Student: What surface does this nanobody cover on its target, the restriction endonuclease type IV Mrr domain-containing protein from Clostridium perfringens?

Tutor: It lies along a strand and reaches the neighboring loops and the end of a helix. Every structure and binding effect here is computed, not measured.

Student: The target sequence is MDDLDDRDFEIFCAEVFKKQGFKVFLTQETGDYGRDLIINDNIYVECKKFDENNSVGRPILQKLLGAMDMFNIEKGIVITTGKYSNTAKEAAKMSGKLILWDSKDLFKFLMADKKKAQKMIYR

The starting nanobody is QVQLQESGGGLVQAGSSLRLACAATGSIDEIYQMGWYRQAPGKQRGMVAIIRSDGITKYADSVKGRFTISRDNAKNTVYLQMNSLKPEDTATYYCHAIERIYSPTIDTVRAYWGQGTQVTVSS

A model of the two together, with the target as the first chain:
């Protein structure tokens, strides 16, 4: 995990979703969009590689919610190797649209059988 | 790369109709979704209408029943028929398209914006 650059982490996450049987598109980075994943045409996923000491903050989640609107997607997942600030957790809860995963969640998803993996996404 | 060319804007009286068109040209794999967004001065850009390649549409509440989006998939062209225009419809109207790009390594999506066309509705 720590040996991957940011581009490699996004591709790794894409391959994990593909392994679990999801259809995956990678968004191309533009001025308004980061390089994110769209799975099964209805879930928007942002993969954020951070050092263990760094946190995903509210501005990242607000930008993500905006990108979801432009793709007409109502459900999002954030996956980070870092942590989430309290304000980010609050913003995700208030949105009702976001699931927050850390590296433990990603590992659990990778190791799950496809039935379990489906439940982790659609619960 | 995809280029979006808008046409059909102008100055009209309240109650009039306009028809906007937007053609996607260039090196195109698949245009999954096209649509229209608008931005009035001092406001954020908002969705007006979108149409998917399978014909599924979505409209902003403020334009339902007055605006109709349609699409010619063979020409990669989207149209917005705007009837019963009101002064509050005054805005710059932007064409938006989402392209799917298939690759042996990883499939991607890319979003494109037109340069915008002005619609002005006088009372």
């Amino acid at each position: 995990m720590d040996d991957l650059d940011d581009r490699d982490f996004e591709i790794f996450c894409a391959e994990v979703f593909k392994k679990q049987g999801f259809k995956v598109f990678l968004t191309q980075e533009t001025g308004d969009y980061g390089r994110d994943l769209i799975i099964n045409d209805n879930i928007y996923v942002e993969c954020k590689k951070f050092d263990e000491n760094n946190s995903v903050g509210r501005p990242i989640l607000q930008k993500l919610l905006g990108a979801m609107d432009m793709f007409n997607i109502e459900k999002g997942i954030v996956i980070t190797t870092g942590k989430y600030s309290n304000t980010a957790k609050e913003a995700a809860k208030m949105s009702g649209k976001l699931i927050l995963w850390d590296s433990k969640d990603l590992f659990k998803f990778l190791m799950a059988d496809k039935k379990k993996a489906q439940k982790m996404i659609y619960r | 790369q995809v280029q979006l060319q808008e046409s059909g804007g102008g100055l009209v009286q309240a109650g009039s109709s306009l028809r906007l068109a937007c053609a996607a040209t260039g090196s195109i794999d698949e245009i999954y979704q096209m649509g229209w967004y608008r931005q009035a001065p001092g406001k954020q850009r908002g969705m007006v209408a979108i149409i998917r390649s399978d014909g599924i549409t979505k409209y902003a509440d403020s334009v339902k029943g007055r605006f109709t989006i349609s699409r010619d998939n063979a020409k990669n062209t989207v149209y917005l028929q705007m009837n019963s225009l009101k002064p509050e419809d005054t805005a710059t109207y932007y064409c938006h398209a989402i392209e799917r790009i298939y690759s042996p390594t990883i499939d991607t999506v890319r979003a494109y914006w037109g340069q915008g066309t002005q619609v002005t509705v006088s009372s």

Numbering runs sequentially along each chain, with no antibody scheme. How do the two meet?

Tutor: The binder's CDR3 loop pairs backbone to backbone with target Leu26 and Gln28, and lays side chains over Phe25 and Phe71. CDR2 reaches target Asn72, and the framework touches Met70.

Student: The first trial edits binder Tyr102→Glu, in CDR3, where the tyrosine rests against target Phe25. What happens?

Tutor: By the model, the design is less likely to bind, so the start remains the running best. Glutamate still touches Phe25, and binder His96 gains a hydrogen bond to the backbone of target Met70. A negative charge may be unwelcome here, though the contacts show no specific conflict.

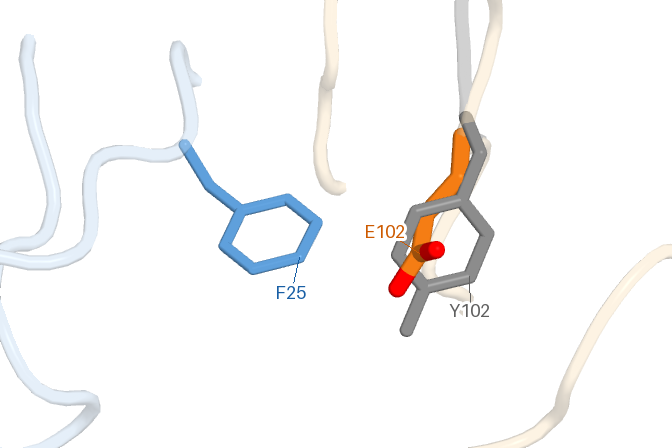
Binder Tyr102→Glu beside target Phe25, with the old side chain gray, the new one orange and target residues blue. In every panel, a dashed line is a polar contact in that particular model; only those that persist from model to model count as bonds in the text.

Student: What about Tyr102→Asn, replacing that same ring on Phe25 with a small amide?

Tutor: The predicted chance of binding is about the same, and tyrosine stays. Asparagine has no lasting contact, and the binder shifts. Its Tyr32 engages target Lys23, Phe25 and Asp41, while CDR2 lets go of Asn72 and binder Arg100 loses its salt bridge to Asp41. These changes may cancel out.

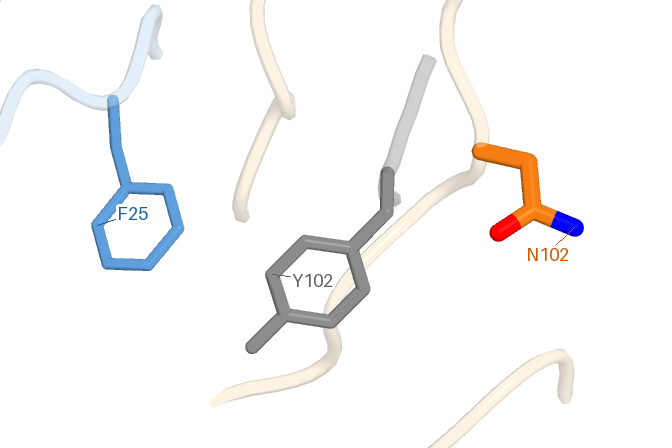
Binder Tyr102→Asn, shown with target Phe25.

Student: And Tyr102→Arg, swapping the ring on Phe25 for a positive charge?

Tutor: The model finds this more likely to bind, and it becomes the running best. Arginine itself holds no steady contact. The binder moves, again bringing Tyr32 to target Lys23, Phe25 and Asp41, and giving up contacts from CDR2 to Asn72 and from Ile98 to Phe71. Asparagine recruited Tyr32 too, so that cannot be the whole explanation. The order of the variants suggests an indirect preference for positive charge.

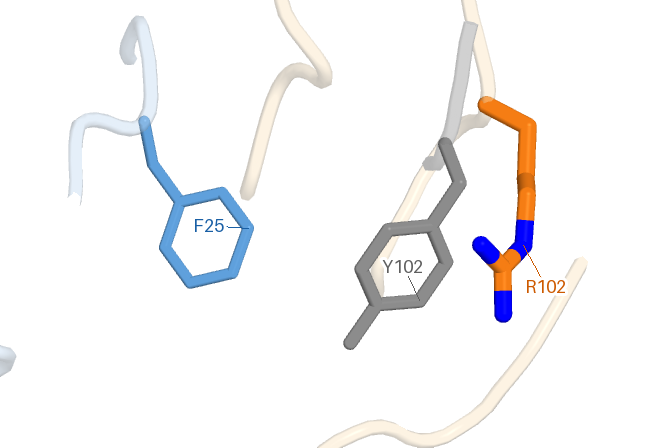
Binder Tyr102→Arg, shown with target Phe25.

Student: Asp107 in CDR3 touches target Phe25 and pairs its backbone with Leu26. How does Asp107→Glu fare?

Tutor: It comes out less likely to bind in the model, and is dropped. Both contacts survive, and binder Val109 even adds one with target Thr27, so contacts do not explain the loss. Perhaps the shorter aspartate better supports the loop's shape.

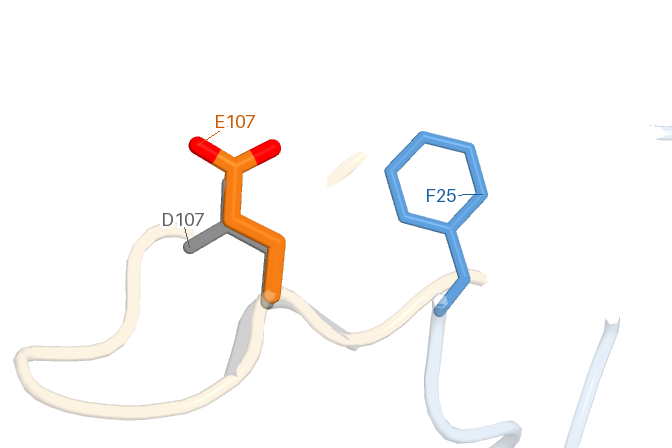
Binder Asp107→Glu next to target Phe25.

Student: Binder Arg100, also in CDR3, leans on target Phe25. What does Arg100→Lys do?

Tutor: It leaves the modelled likelihood of binding essentially unchanged, so arginine stays. Lysine leans on Phe25 as well, probably because both offer a long carbon stem to the ring.

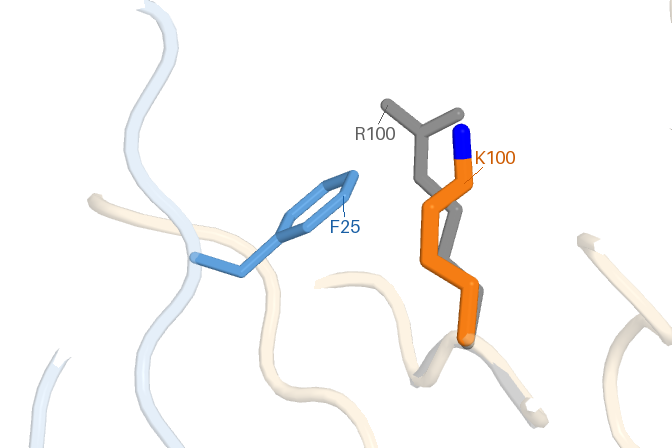
Binder Arg100→Lys next to target Phe25.

Student: Val109 in CDR3 contacts target Phe25 and Phe71, and its backbone bonds to Leu26 and Gln28. What follows from Val109→Ala?

Tutor: The design is far less likely to bind, by the model, and valine is retained. Alanine keeps the backbone bonds but reaches neither ring. Backbone pairing apparently needs a hydrophobic side chain here large enough to cover the adjoining surface.

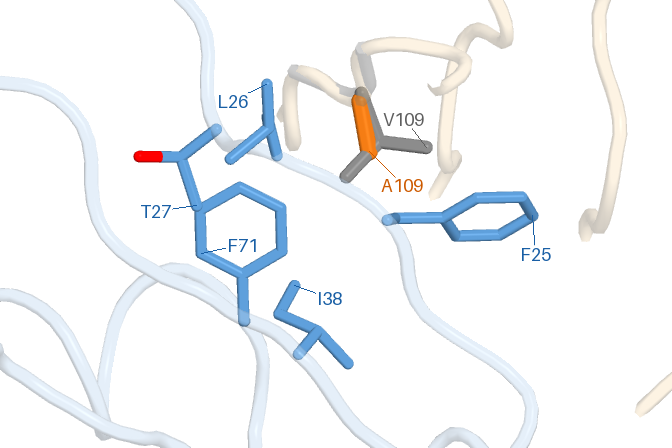
Binder Val109→Ala among target Phe25, Leu26, Thr27, Ile38 and Phe71.

Student: Its neighbor Thr108 sits against target Thr27 and Gln28. How about Thr108→Leu?

Tutor: The model rates that less likely to bind, so it is set aside. Leucine touches target Leu26 instead. A larger, greasy side chain may fit poorly where a small hydroxyl-bearing one lay beside polar residues.

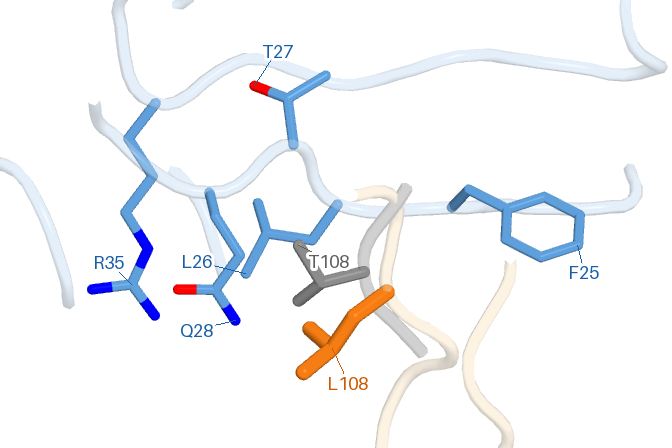
Binder Thr108→Leu near target Leu26, Thr27 and Gln28.

Student: In CDR1, Tyr32 hydrogen-bonds to target Lys23 and Asp41 and presses on Phe25 and Asp41. What does Tyr32→Trp give?

Tutor: A design predicted to be less likely to bind, so tyrosine remains. Tryptophan only rests on Asp41. Binder Ile50 and Ile98 regain their earlier contacts, but framework Tyr37 and Arg45 lose theirs with target Asn72 and Asp69, and binder Arg100 nears the like-charged Lys23. Tyrosine's hydroxyl, which can both donate and accept hydrogen bonds, probably suits the Lys23 and Asp41 pair.

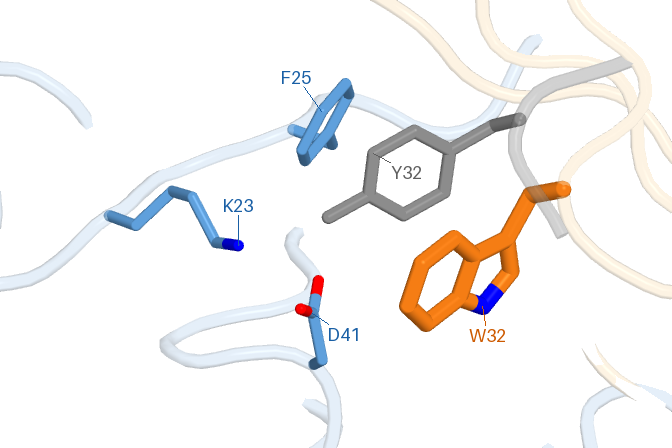
Binder Tyr32→Trp with target Lys23, Phe25 and Asp41.

Student: Arg52 in CDR2 forms a salt bridge with target Asp41 and lies close to Lys23. What comes of Arg52→Gln?

Tutor: By the model it is more likely to bind, and glutamine joins Arg102 in the running best. It only grazes Asp41, and the binder resettles. Framework Tyr37 moves from target Asn72 to Phe71, Met47 touches Asn72 and makes a backbone bond with Met70, and Arg45 loses its bond to Asp69. Relieving repulsion from Lys23 may be worth more than the salt bridge, though the new framework contacts could also contribute.

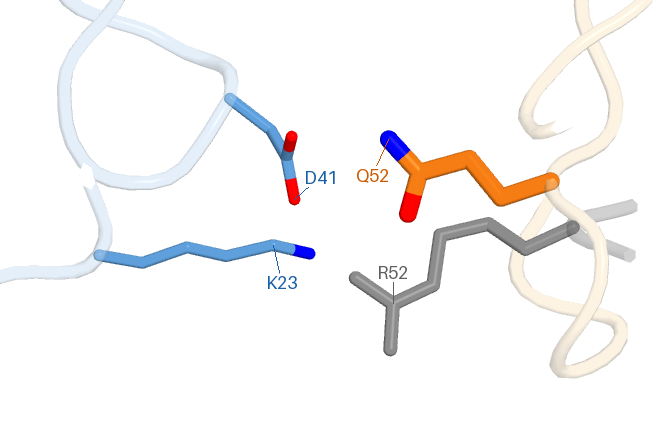
Binder Arg52→Gln with target Lys23 and Asp41.

Student: Binder Thr108 now lies against target Gln28. What about Thr108→His?

Tutor: Binding becomes much less likely in the model, and the edit is discarded. Histidine touches Leu26 and Gln28, but the binder is displaced. Although Val109 regains target Phe71, Tyr37 and Met47 lose the contacts they just made. As with leucine, bulk seems the likely problem.

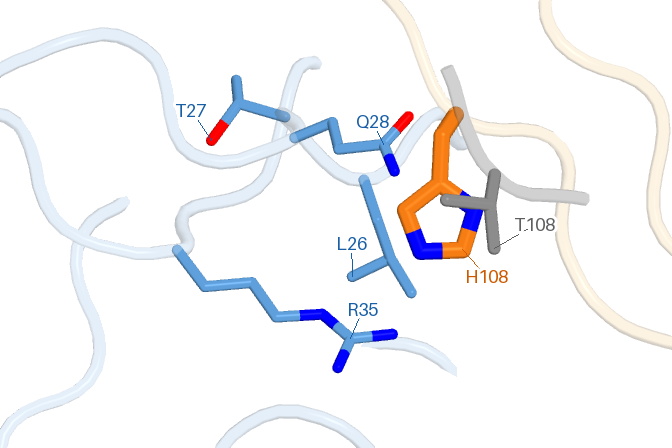
Binder Thr108→His near target Leu26, Thr27, Gln28 and Arg35.

Student: Ala111 in CDR3 only brushes target Thr30. How does Ala111→Asp turn out?

Tutor: This one is more likely to bind, the model says, and is carried forward as the running best. Aspartate forms a salt bridge with target Arg35, and framework Trp113 gains a hydrogen bond to Tyr33. A polar side chain plausibly suits this spot better than a methyl group.

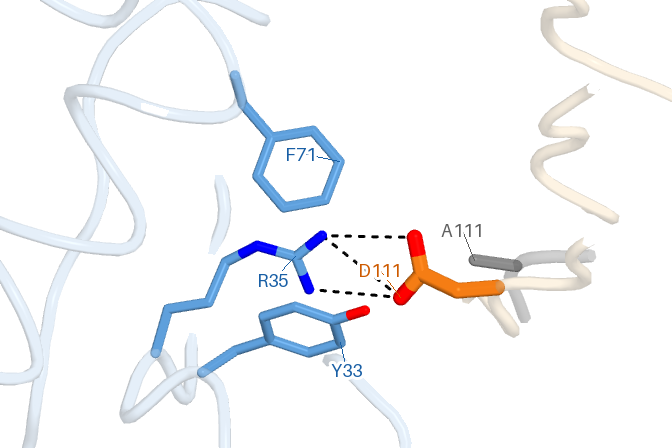
Binder Ala111→Asp with target Tyr33, Arg35 and Phe71.

Student: Ile106 in CDR3 nestles among target Ala14, Glu15, Val24 and Leu26. What happens with Ile106→Pro?

Tutor: The prediction is that it is less likely to bind, so isoleucine stays. Proline keeps the other contacts but misses Leu26, and the backbone of binder Thr105 loses its hydrogen bond to target Lys18. The short, rigid ring probably fills this niche less well and constrains the loop.

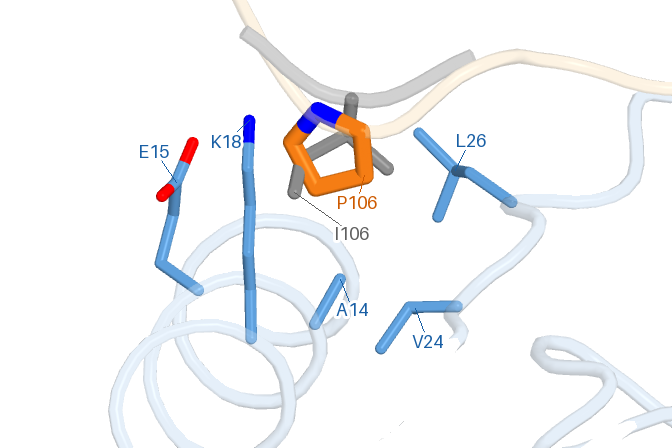
Binder Ile106→Pro among target Ala14, Glu15, Lys18, Val24 and Leu26.

Student: In the running best, Thr108 touches target Leu26. And Thr108→Ser?

Tutor: The model sees it as about equally likely to bind, and threonine is kept. Serine touches Leu26 and Gln28, while binder Asp111 picks up target Tyr33. Set beside leucine and histidine, this suggests that being small matters and threonine's methyl is dispensable.

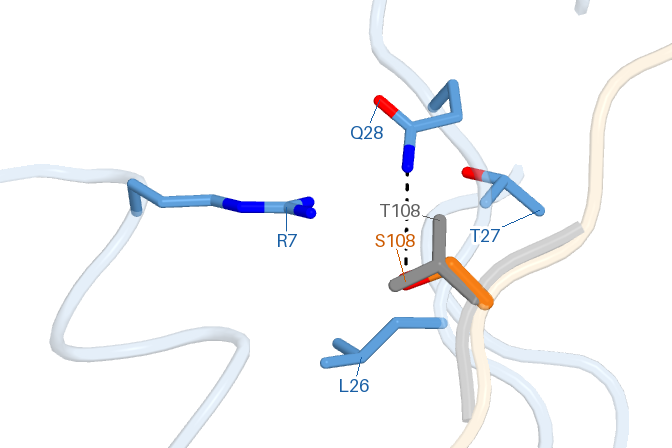
Binder Thr108→Ser near target Arg7, Leu26, Thr27 and Gln28.

Student: Binder Val109 now covers target Phe25 and Thr27, with its backbone still paired. What does Val109→Leu do?

Tutor: There is no real change in the predicted chance of binding, so valine stays. Leucine keeps Phe25 and the backbone bonds but leaves Thr27. Binder Ile106 and Thr108 gain contacts, while Tyr32 and Lys58 lose hydrogen bonds to target Lys23 and Asn72. Unlike alanine, leucine seems large enough to do valine's job.

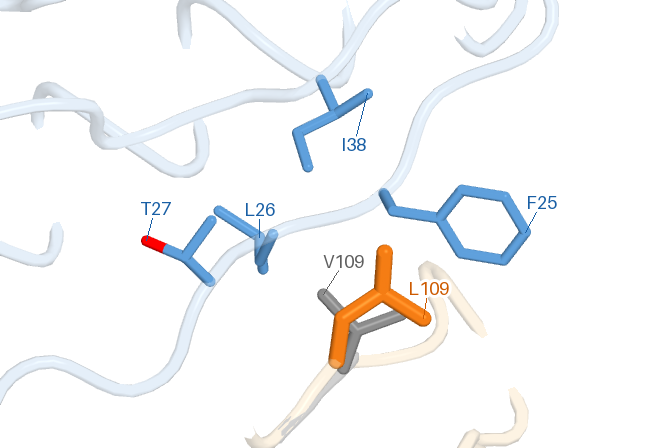
Binder Val109→Leu among target Phe25, Leu26, Thr27 and Ile38.

Student: Binder Asp107 still touches target Phe25 and pairs with Leu26. How about Asp107→Phe?

Tutor: That design is far less likely to bind, according to the model, and is rejected. Phenylalanine loses both contacts and merely skims target Asp8, Ile11 and Glu15. The bulky ring appears incompatible with the loop's paired arrangement.

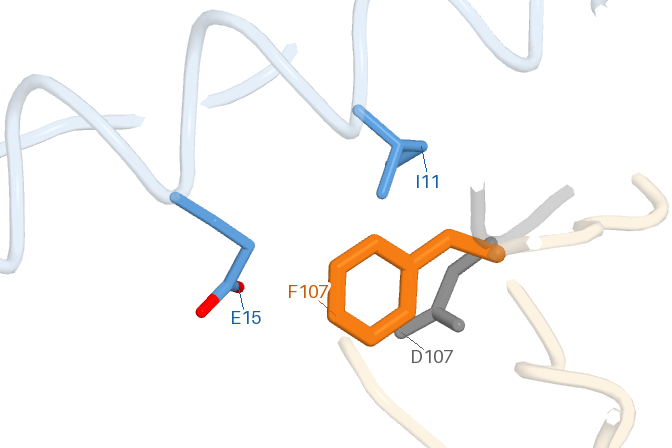
Binder Asp107→Phe near target Ile11 and Glu15, with the old binder overlaid on the new pose.

Student: Binder Asp111 has its salt bridge to target Arg35. What follows from Asp111→Ser?

Tutor: The modelled likelihood of binding holds about level, and aspartate remains. Serine makes no persistent contact, so the salt bridge is unlikely to explain the whole gain over alanine. Polarity may be enough, though the contacts cannot settle that.

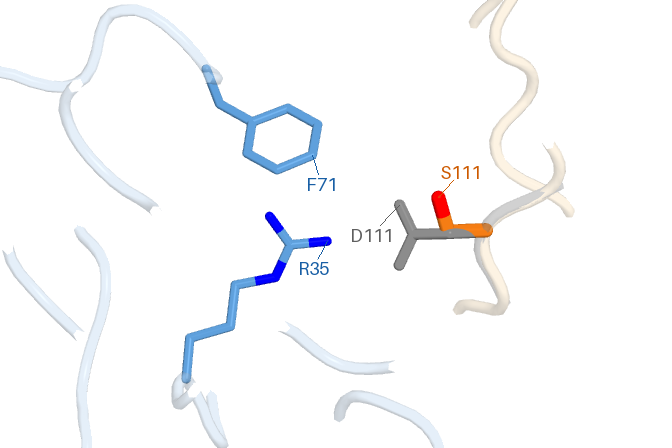
Binder Asp111→Ser with target Arg35 and Phe71.

Student: Glu30 in CDR1 has no regular contact with the target. What about Glu30→Asp?

Tutor: It is neither more nor less likely to bind, by the model, and is not adopted. Aspartate also stays clear of the target, so shortening the side chain presumably matters little.

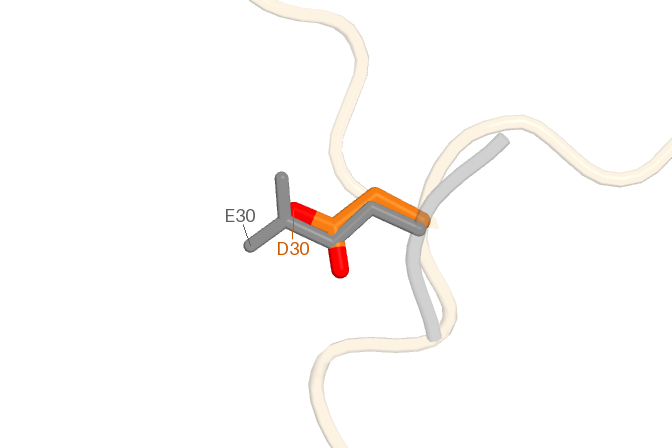
Binder Glu30→Asp, with no target residue close enough to be drawn.

Student: What does Asp107→Leu do to the binder residue that touches Phe25 and pairs with Leu26?

Tutor: The model makes it much less likely to bind, so aspartate stays. Leucine preserves both contacts, but the binder shifts and its Lys58 loses the hydrogen bond to the backbone of target Asn72. With glutamate unfavorable and both hydrophobic residues more so, a short acidic side chain may be what supports this loop.

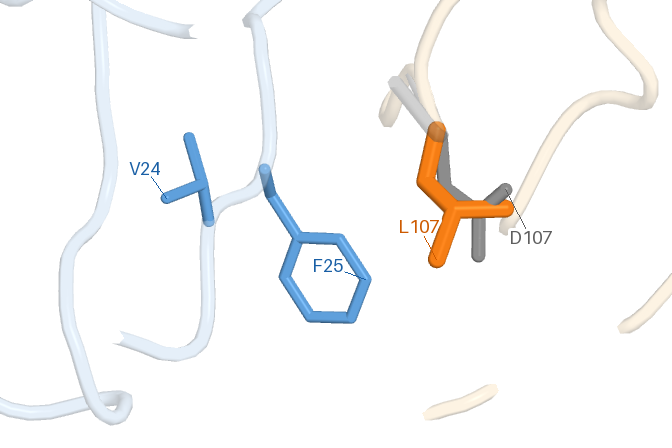
Binder Asp107→Leu beside target Val24 and Phe25.

Student: Which design is best overall?

Tutor: The one carrying Arg52→Gln/Tyr102→Arg/Ala111→Asp. By the model it is far more likely to bind than the start, and its interface is predicted with confidence.

Its sequence is QVQLQESGGGLVQAGSSLRLACAATGSIDEIYQMGWYRQAPGKQRGMVAIIQSDGITKYADSVKGRFTISRDNAKNTVYLQMNSLKPEDTATYYCHAIERIRSPTIDTVRDYWGQGTQVTVSS

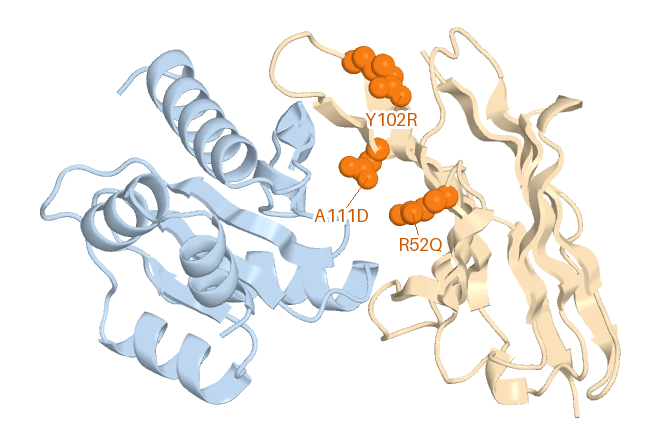
The final complex, with the target pale blue, the binder pale orange and the side chains that differ from the start as orange spheres.

Student: So what does this target want from a binder?

Tutor: The predictions favor a CDR3 that pairs with the backbone of target Leu26 and Gln28. Along it, they favor isoleucine at binder position 106 against Val24 and Leu26, aspartate at 107, threonine or serine at 108, and valine or leucine at 109 over Phe25. Arginine or lysine serves at 100, arginine does best at 102, and aspartate or serine suits 111, near target Arg35.

Outside that loop, they favor binder Tyr32 bridging target Lys23 and Asp41, with neutral glutamine at 52. The framework covers Met70, Phe71 and Asn72, though it was never edited. They disfavor tryptophan at 32, arginine at 52 beside target Lys23, glutamate at 102, proline at 106, longer or hydrophobic residues at 107, bulk at 108, and a side chain at 109 too small to reach Phe25.